Engineer: The target is a CopC domain-containing protein from Alphaproteobacteria, possibly just one domain of it.

Its sequence is: MKFNLKSLALATVAIATMSTAALAHPKLVTATPAANATVSRTTTVKLTFSERVMPKLSNATLIMTGMPSMKNHPDMKMTGVTSAVAADGKSIVLTSAKALPAGSYRADWVIVGADTHRITGKHSFNVR

The starting minibinder, 88 residues long, is: SLKSFFYSLAIQLIMAPDDGISKEGILDKLAKRLAEKFGPEEAKKILELFKKAFEDIPDDEDDPSVWLEAFFKGAEEYLKKRKEEEEQ

Predicted starting complex, target first:
């Protein structure tokens, strides 16, 4: 707690960034698969943010939202999928143990930046 | 809902990280989960529907899409039959 980023951030950025740091927060910059793209034979979803994110407080889940042969498909959380912040400190990588089945998907992500601001979002793509 | 049960169950059985995919493995796990949910008599009836839905799939088919599509067809067929019985 004493080494909390709030105390350190105030000490390290008090003069230079007080007017703008309070307004800045991470945004989703890129993703693979790209938004609403259709890809095949993938085990990996990568979400890259504009700033570093805290690994222990940032994660994503993968939801299957539909299949080609099914109408009114309920949202289904994919088991066998792990989430971790990559070595670059800016990306969440979702890894599936098995190739993702054909269908529509949504990654529901949560990130916390260094300023402890919590941001959520959704990223959709398709698998053929 | 019952639809959500079957769809979640399909993902659990087919996308499991530690198991390879096989017809016998899916059916064995399915039989256990159906008996827990529905009791042994209804579970047996449901399982026969799924055995039929899987009958043309090779026993060693390892593509999750093939198994999921067949599983959902079997589940939808059961749900349709159950709805028709409730309406009549």
């Amino acid at each position: 707690m004493k080494f909390n980023l709030k105390s350190l951030a105030l000490a390290t950025v008090a003069i230079a960034t007080m007017s703008t740091a309070a307004l800045a927060h991470p945004k989703l910059v890129t993703a693979t698969p790209a938004a609403n793209a259709t890809v095949s034979r993938t085990t990996t979803v990568k979400l890259t943010f504009s700033e570093r994110v805290m690994p222990k407080l940032s994660n994503a889940t993968l939801i299957m939202t539909g299949m080609p042969s099914m109408k009114n498909h309920p949202d289904m959380k994919m088991t066998g999928v792990t989430s971790a912040v990559a070595a670059d400190g800016k990306s969440i990588v979702l890894t599936s143990a098995k190739a993702l089945p054909a269908g529509s998907y949504r990654a529901d992500w949560v990130i916390v930046g260094a300023d402890t601001h919590r941001i959520t979002g959704k990223h959709s793509f398709n698998v053929r | 809902s019952l639809k959500s049960f079957f769809y979640s169950l399909a993902i659990q059985l087919i996308m499991a990280p530690d198991d390879g995919i096989s017809k016998e493995g899916i059916l064995d796990k399915l039989a256990k989960r159906l008996a827990e949910k529905f009791g042994p008599e209804e579970a047996k009836k449901i399982l026969e529907l799924f055995k039929k839905a899987f009958e043309d799939i090779p026993d060693d088919e390892d593509d999750p899409s093939v198994w999921l599509e067949a599983f959902f067809k079997g589940a939808e067929e059961y749900l349709k039959k159950r709805k028709e019985e409730e309406e009549q």

Where is the site?

Analyst: Mostly on target loops, in a methionine-rich stretch from Met64 to Gly80 and another from Ser96 to Ala102. The binder faces them with helix 1, the following loop and helix 4. The structures and binding effects, however believable, are computed rather than measured.

Engineer: What about phenylalanine in place of each of binder Tyr7, Met15 and Leu68?

Analyst: In helix 1, Tyr7 touches target Met70, His73, Pro74 and Met76, while Met15 touches target Met78, Lys98 and Pro101. Leu68, in helix 4, meets target Met67 and Pro101. Predicted binding is greatly reduced. No reliable arrangement of the complex emerges, so contacts cannot explain the loss.

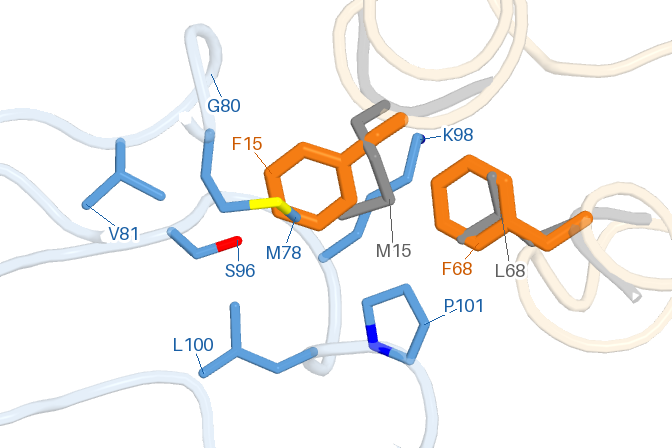
Phenylalanine in place of binder Met15 and Leu68, with old side chains gray, new ones orange, and target residues, including Met78, Lys98 and Pro101, blue. Each close-up shows one of several predicted models, with close polar atoms joined by dashes; the text goes by what most predictions agree on, which may be fewer bonds.

Engineer: And tyrosine in place of binder Ser4?

Analyst: This helix 1 serine has no steady target contact. The mutation is predicted to strengthen binding, so this candidate becomes the template, the design that subsequent mutations build on. The ring rests against target Met76, probably covering nonpolar surface that serine cannot reach.

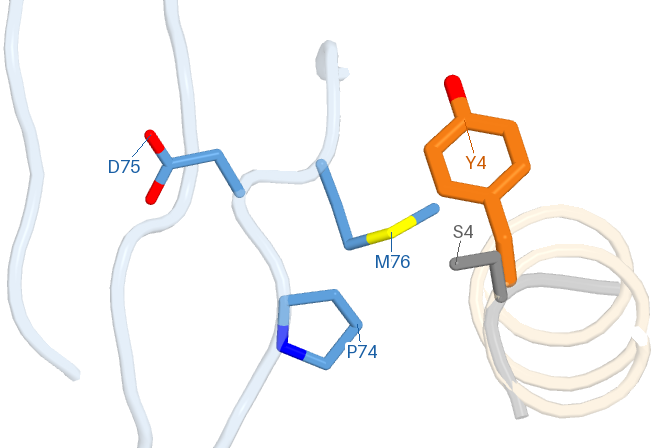
Tyrosine in place of binder Ser4, near target Pro74, Asp75 and Met76.

Engineer: What of glutamate in place of binder Asp19, leucine in place of Phe54 and threonine in place of Pro64?

Analyst: Loop residue Asp19 makes a backbone hydrogen bond to target Lys98, which Pro64 touches from helix 4. Phe54, in helix 3, lacks steady target contact. The candidate comes out ahead in the prediction and becomes the template. Both Lys98 contacts persist, and Thr64 hydrogen-bonds to the backbone of target Ala99, although binder Ile11 loses a backbone bond to target Thr79. The new bond may help, but no mutation is isolated.

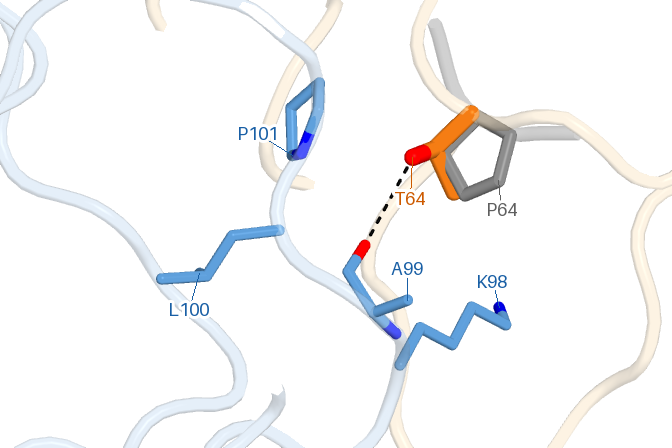
Threonine in place of binder Pro64, near target Lys98, Ala99 and Pro101.

Engineer: How about glycine in place of binder Ala10 and aspartate in place of Glu76?

Analyst: Ala10, in helix 1, has no lasting target contact, and Glu76, in helix 4, grazes target Met70. The pair is predicted to be advantageous and joins the template. Binder Lys3 gains a hydrogen bond to the backbone of target Lys71, but neither mutated position changes its contacts, leaving the cause unclear.

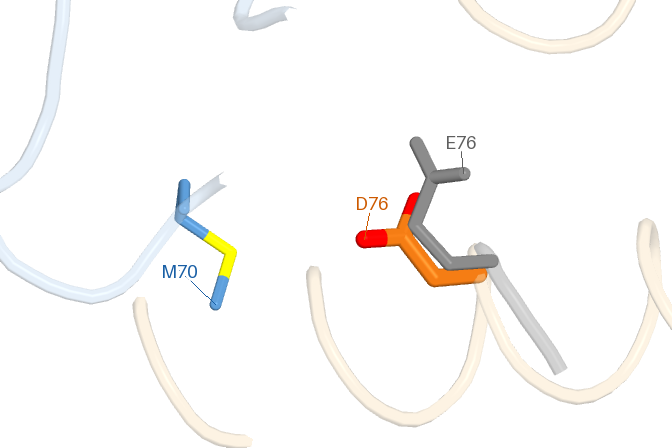
Aspartate in place of binder Glu76, near target Met70.

Engineer: And leucine in place of binder Met15 with valine in place of Leu68?

Analyst: Met15 lies against target Met78, Lys98 and Pro101, and Leu68 now against target Met64, Met67 and Pro101. This candidate is expected to be a weaker binder. Leu15 keeps only Pro101, Val68 loses Met64, and binder Ile14 loses its backbone bond to Lys98. The shorter side chains probably lack reach.

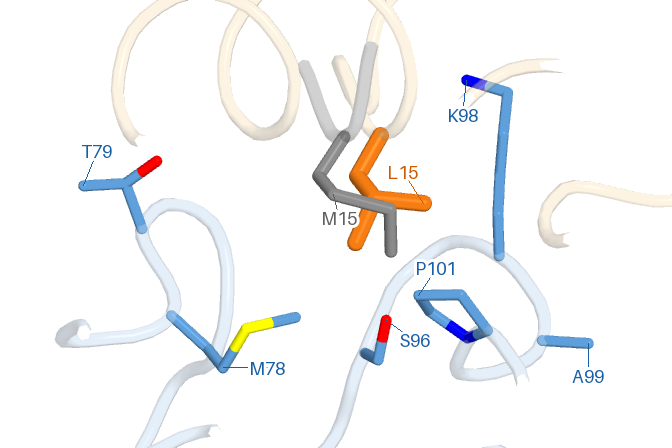
Leucine in place of binder Met15, near target Met78, Lys98 and Pro101.

Engineer: What does isoleucine in place of binder Ser8 do?

Analyst: Ser8, in helix 1, only brushes target Met76. Predicted binding is reduced. Isoleucine packs against that methionine and binder Pro17 gains contact with target Gly80, so the contacts do not explain the decline.

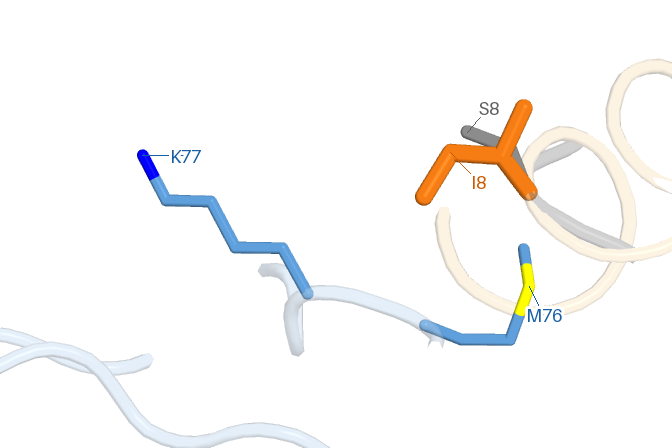
Isoleucine in place of binder Ser8, near target Met76 and Lys77.

Engineer: And methionine in place of binder Tyr7 with leucine in place of Ser8?

Analyst: In the template, Tyr7 meets target His73, Pro74 and Met76, and Ser8 skims that same methionine. The candidate comes out behind in the prediction. Met7 keeps those partners and adds target Met70, and Leu8 contacts target Met76. However, binder Phe72 loses target His73, and binder Lys73 loses target Met70. The tyrosine ring may support neighboring packing, though either mutation could be responsible.

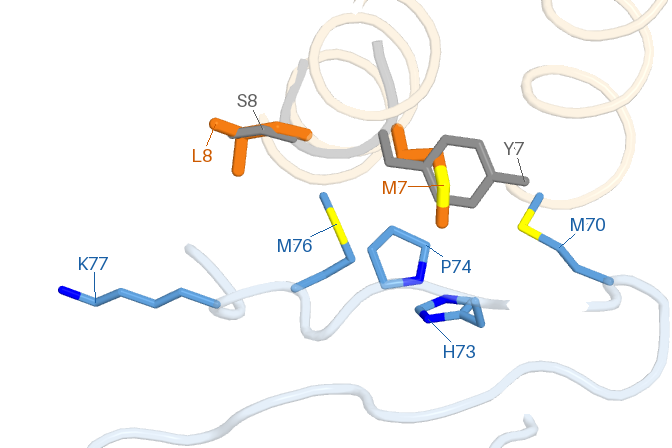
Methionine in place of binder Tyr7 and leucine in place of Ser8, near target His73, Pro74 and Met76.

Engineer: What about lysine in place of binder Glu24?

Analyst: Glu24 sits in helix 2 without steady target contact. Predicted binding is unchanged, so the template stays. Lysine finds no partner either, which probably explains why reversing the charge matters little.

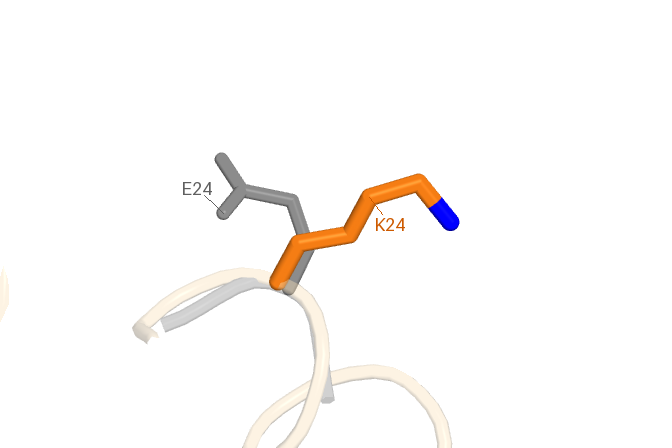
Lysine in place of binder Glu24, with no target residue close enough to show.

Engineer: How about isoleucine in place of binder Met15, histidine in place of Phe72 and methionine in place of Asp76?

Analyst: Met15 spans target Met78, Lys98 and Pro101. From helix 4, Phe72 touches target Met67, Met70 and His73, and Asp76 grazes Met70. The combination is predicted to be severely damaging. Ile15 retains only Pro101, His72 only Met70, and the new methionine still just grazes Met70. Hydrogen bonds shift elsewhere too. Lost nonpolar packing is a plausible cause, but cannot be pinned on one mutation.

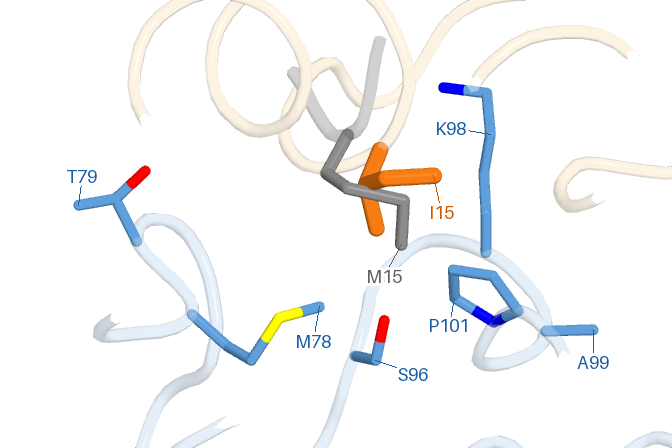
Isoleucine in place of binder Met15, near target Met78, Lys98 and Pro101.

Engineer: And aspartate in place of binder Ser65?

Analyst: This helix 4 serine touches target Pro101 and hydrogen-bonds to the backbone of target Ala102. The mutation is predicted to weaken binding greatly. Aspartate keeps both interactions, but other contacts shift, with binder Leu68 losing target Met64. A charged group may be costly to bury against these nonpolar residues.

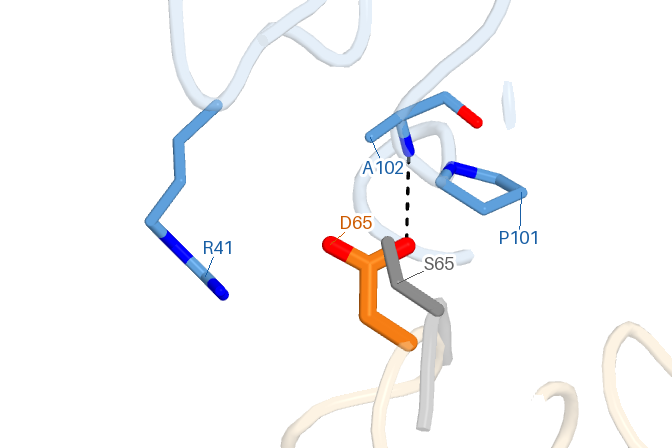
Aspartate in place of binder Ser65, near target Arg41, Pro101 and Ala102.

Engineer: What of glutamine in place of binder Glu69?

Analyst: Glu69, in helix 4, hydrogen-bonds to target Ser69. The mutation is predicted to be tolerated, but is not carried forward. Glutamine instead touches target Met67 and bonds to the backbone of target Pro68, apparently an even trade.

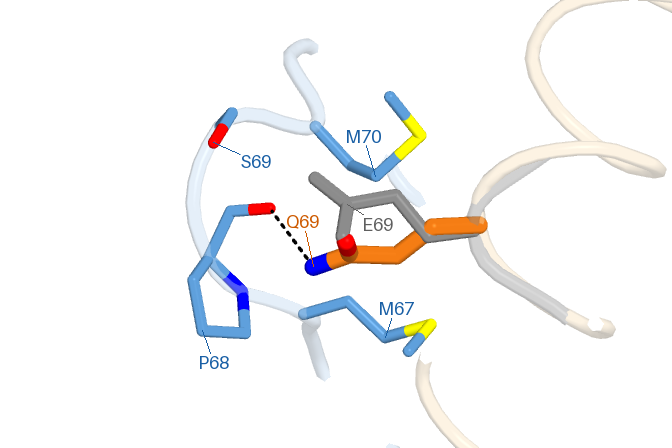
Glutamine in place of binder Glu69, near target Met67, Pro68 and Ser69.

Engineer: And tyrosine in place of binder Met15?

Analyst: The methionine rests among target Met78, Lys98 and Pro101. This candidate is expected to be a much weaker binder. Tyrosine keeps those partners, adds target Leu100, and hydrogen-bonds to target Ser96 and the Lys98 backbone. Yet binder Ile21 loses its Lys98 contact, and binder Lys3 and Thr64 lose their bonds to target Lys71 and Ala99. The bulky ring may displace the surrounding interface.

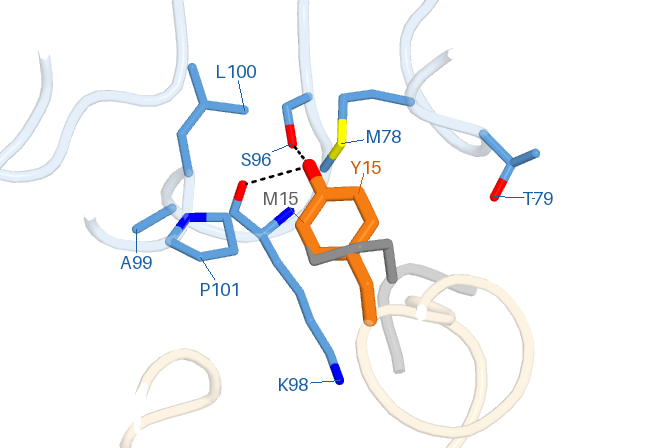
Tyrosine in place of binder Met15, near target Met78, Ser96 and Lys98.

Engineer: What does leucine in place of binder Phe72 do?

Analyst: The ring contacts target Met67, Met70 and His73. Predicted binding is essentially unchanged, and the template stays. Leucine touches only Met70, suggesting that the ring's other contacts are dispensable.

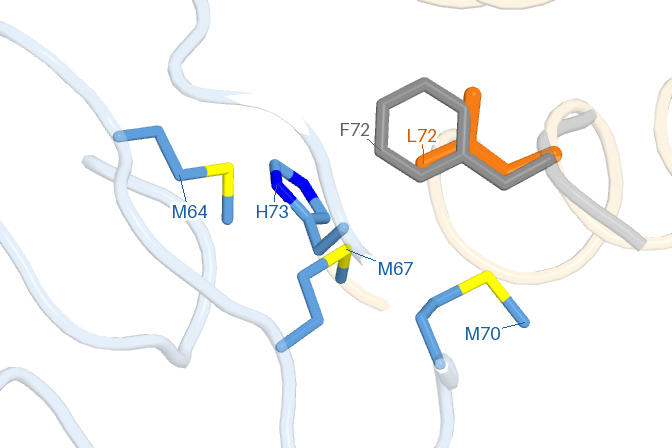
Leucine in place of binder Phe72, near target Met67, Met70 and His73.

Engineer: And that mutation plus glutamine in place of binder Pro17 and threonine in place of Ser65?

Analyst: Loop residue Pro17 skims target Gly80, Ala97 and Lys98, Ser65 meets target Pro101 and Ala102, and Phe72 sits as before. The candidate comes out about level in the prediction and is not kept. Gln17 brushes Lys98, Leu72 touches Met70, and binder Ile14 loses its bond to Lys98. Thr65 preserves the Ala102 bond, so a small, neutral hydroxyl side chain seems to suit that spot.

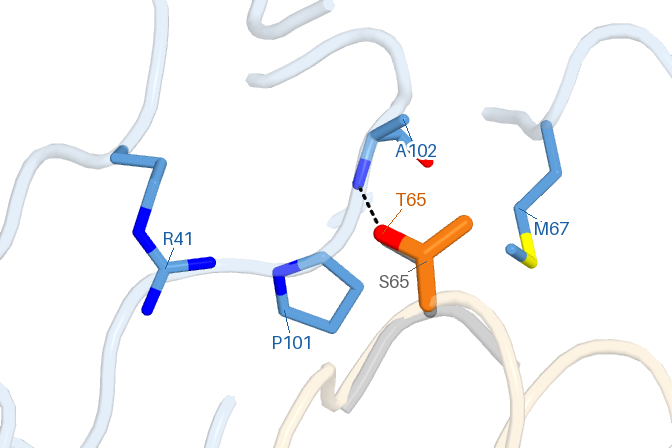
Threonine in place of binder Ser65, near target Pro101 and Ala102.

Engineer: How about serine in place of binder Gln12?

Analyst: Gln12, in helix 1, scarcely reaches target Thr79. The mutation is predicted to be tolerated, without replacing the template. Serine's contact is equally faint, so this position probably contributes little.

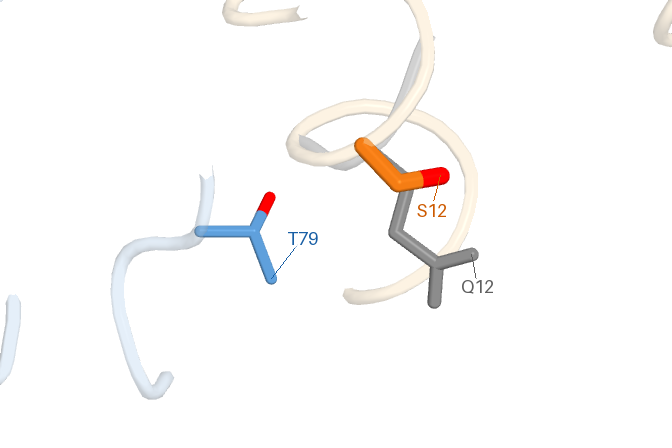
Serine in place of binder Gln12, near target Thr79.

Engineer: And arginine in place of binder Leu68?

Analyst: Leu68 nestles against target Met64, Met67 and Pro101. Predicted binding is sharply reduced. Arginine keeps the methionines and bonds to the backbone of target Ala102, but loses Pro101. That bond probably cannot repay the cost of placing a charge in a nonpolar patch.

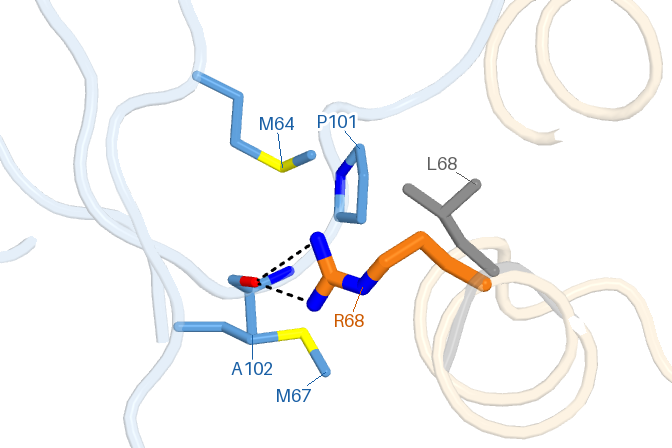
Arginine in place of binder Leu68, near target Met64, Met67 and Ala102.

Engineer: What about valine in place of binder Tyr7, tryptophan in place of Pro17 and glutamine in place of Asp63?

Analyst: Tyr7 covers target His73, Pro74 and Met76, Pro17 brushes target Gly80, Ala97 and Lys98, and loop residue Asp63 has no steady target partner. The candidate comes out far behind in the prediction. Its placement on the target is too uncertain to reveal why.

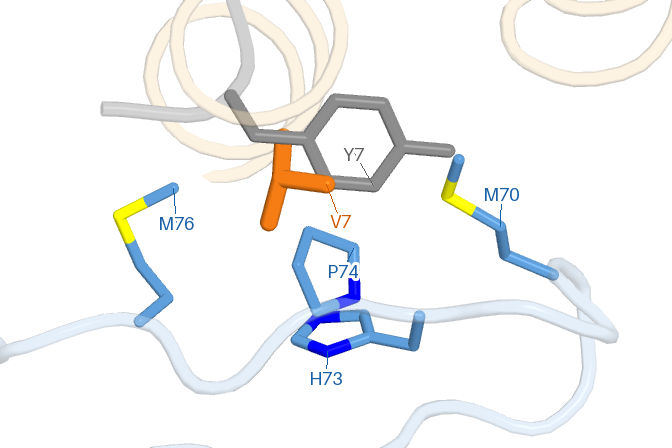
Valine in place of binder Tyr7, near target His73, Pro74 and Met76.

Engineer: And glutamate in place of binder Lys3 with methionine in place of Tyr7?

Analyst: Lys3, in helix 1, bonds to the backbones of target Lys71 and Asn72 and touches target Pro74, part of the patch under Tyr7. The pair is predicted to weaken binding. Glu3 makes no steady contact, and Met7 trades target His73 for Met70. Glutamate cannot donate hydrogen bonds as lysine does, which may contribute, as may losing the ring.

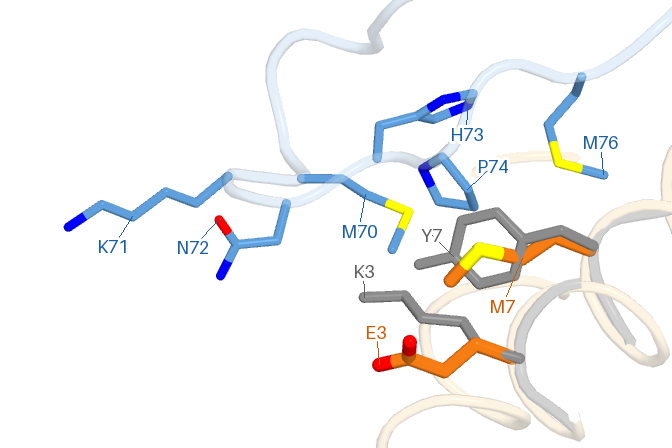
Glutamate in place of binder Lys3 and methionine in place of Tyr7, near target Lys71, Asn72 and Pro74.

Engineer: What of histidine in place of binder Lys3?

Analyst: The lysine again engages target Lys71, Asn72 and Pro74. Predicted binding is about unchanged, and the template stays. Histidine keeps the Asn72 bond and lies against Asn72 and Pro74, which seems to suffice.

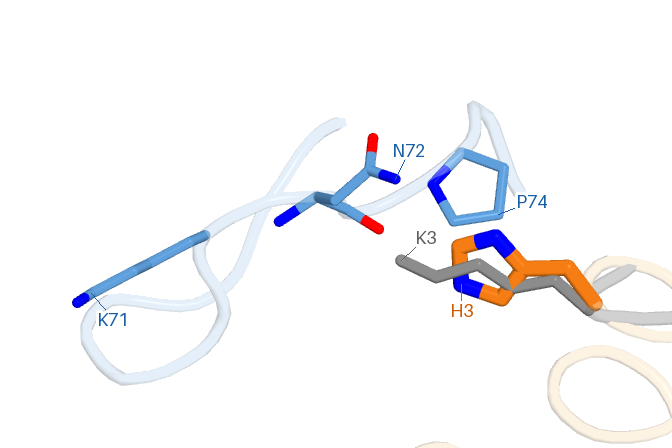
Histidine in place of binder Lys3, near target Lys71, Asn72 and Pro74.

Engineer: Which design is best overall?

Analyst: The template carrying Tyr4, Gly10, Glu19, Leu54, Thr64 and Asp76. It is expected to be a much stronger binder than the starting design, and its interface is modelled with confidence.

Its sequence is: SLKYFFYSLGIQLIMAPDEGISKEGILDKLAKRLAEKFGPEEAKKILELFKKALEDIPDDEDDTSVWLEAFFKGADEYLKKRKEEEEQ

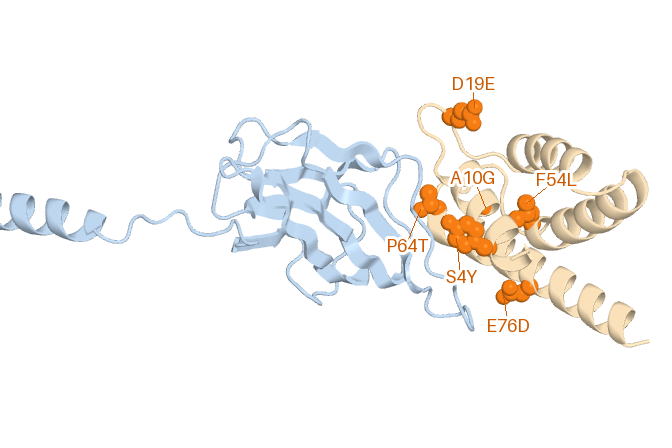
The final complex, with the target pale blue, the binder pale orange and side chains that differ from the start as orange spheres.

Engineer: What does this target want from a binder?

Analyst: The predictions favor nonpolar packing over the target's methionines and Pro101, supplied by binder Tyr4, Tyr7, Ile11, Met15, Leu68, and phenylalanine or leucine at 72. Flexible, unbranched methionine seems best suited to position 15. Every candidate replacing Tyr7 falls behind, though always with other mutations present.

Around that patch, they favor hydrogen bonds to the target backbone from lysine or histidine at binder position 3, serine or threonine at 65, and possibly threonine at 64. The binder backbone at 14, 16 and 19 holds target Lys98. They disfavor aspartate at 65, arginine at 68, tyrosine at 15 and bulky aliphatic side chains at 8, even where these add contacts.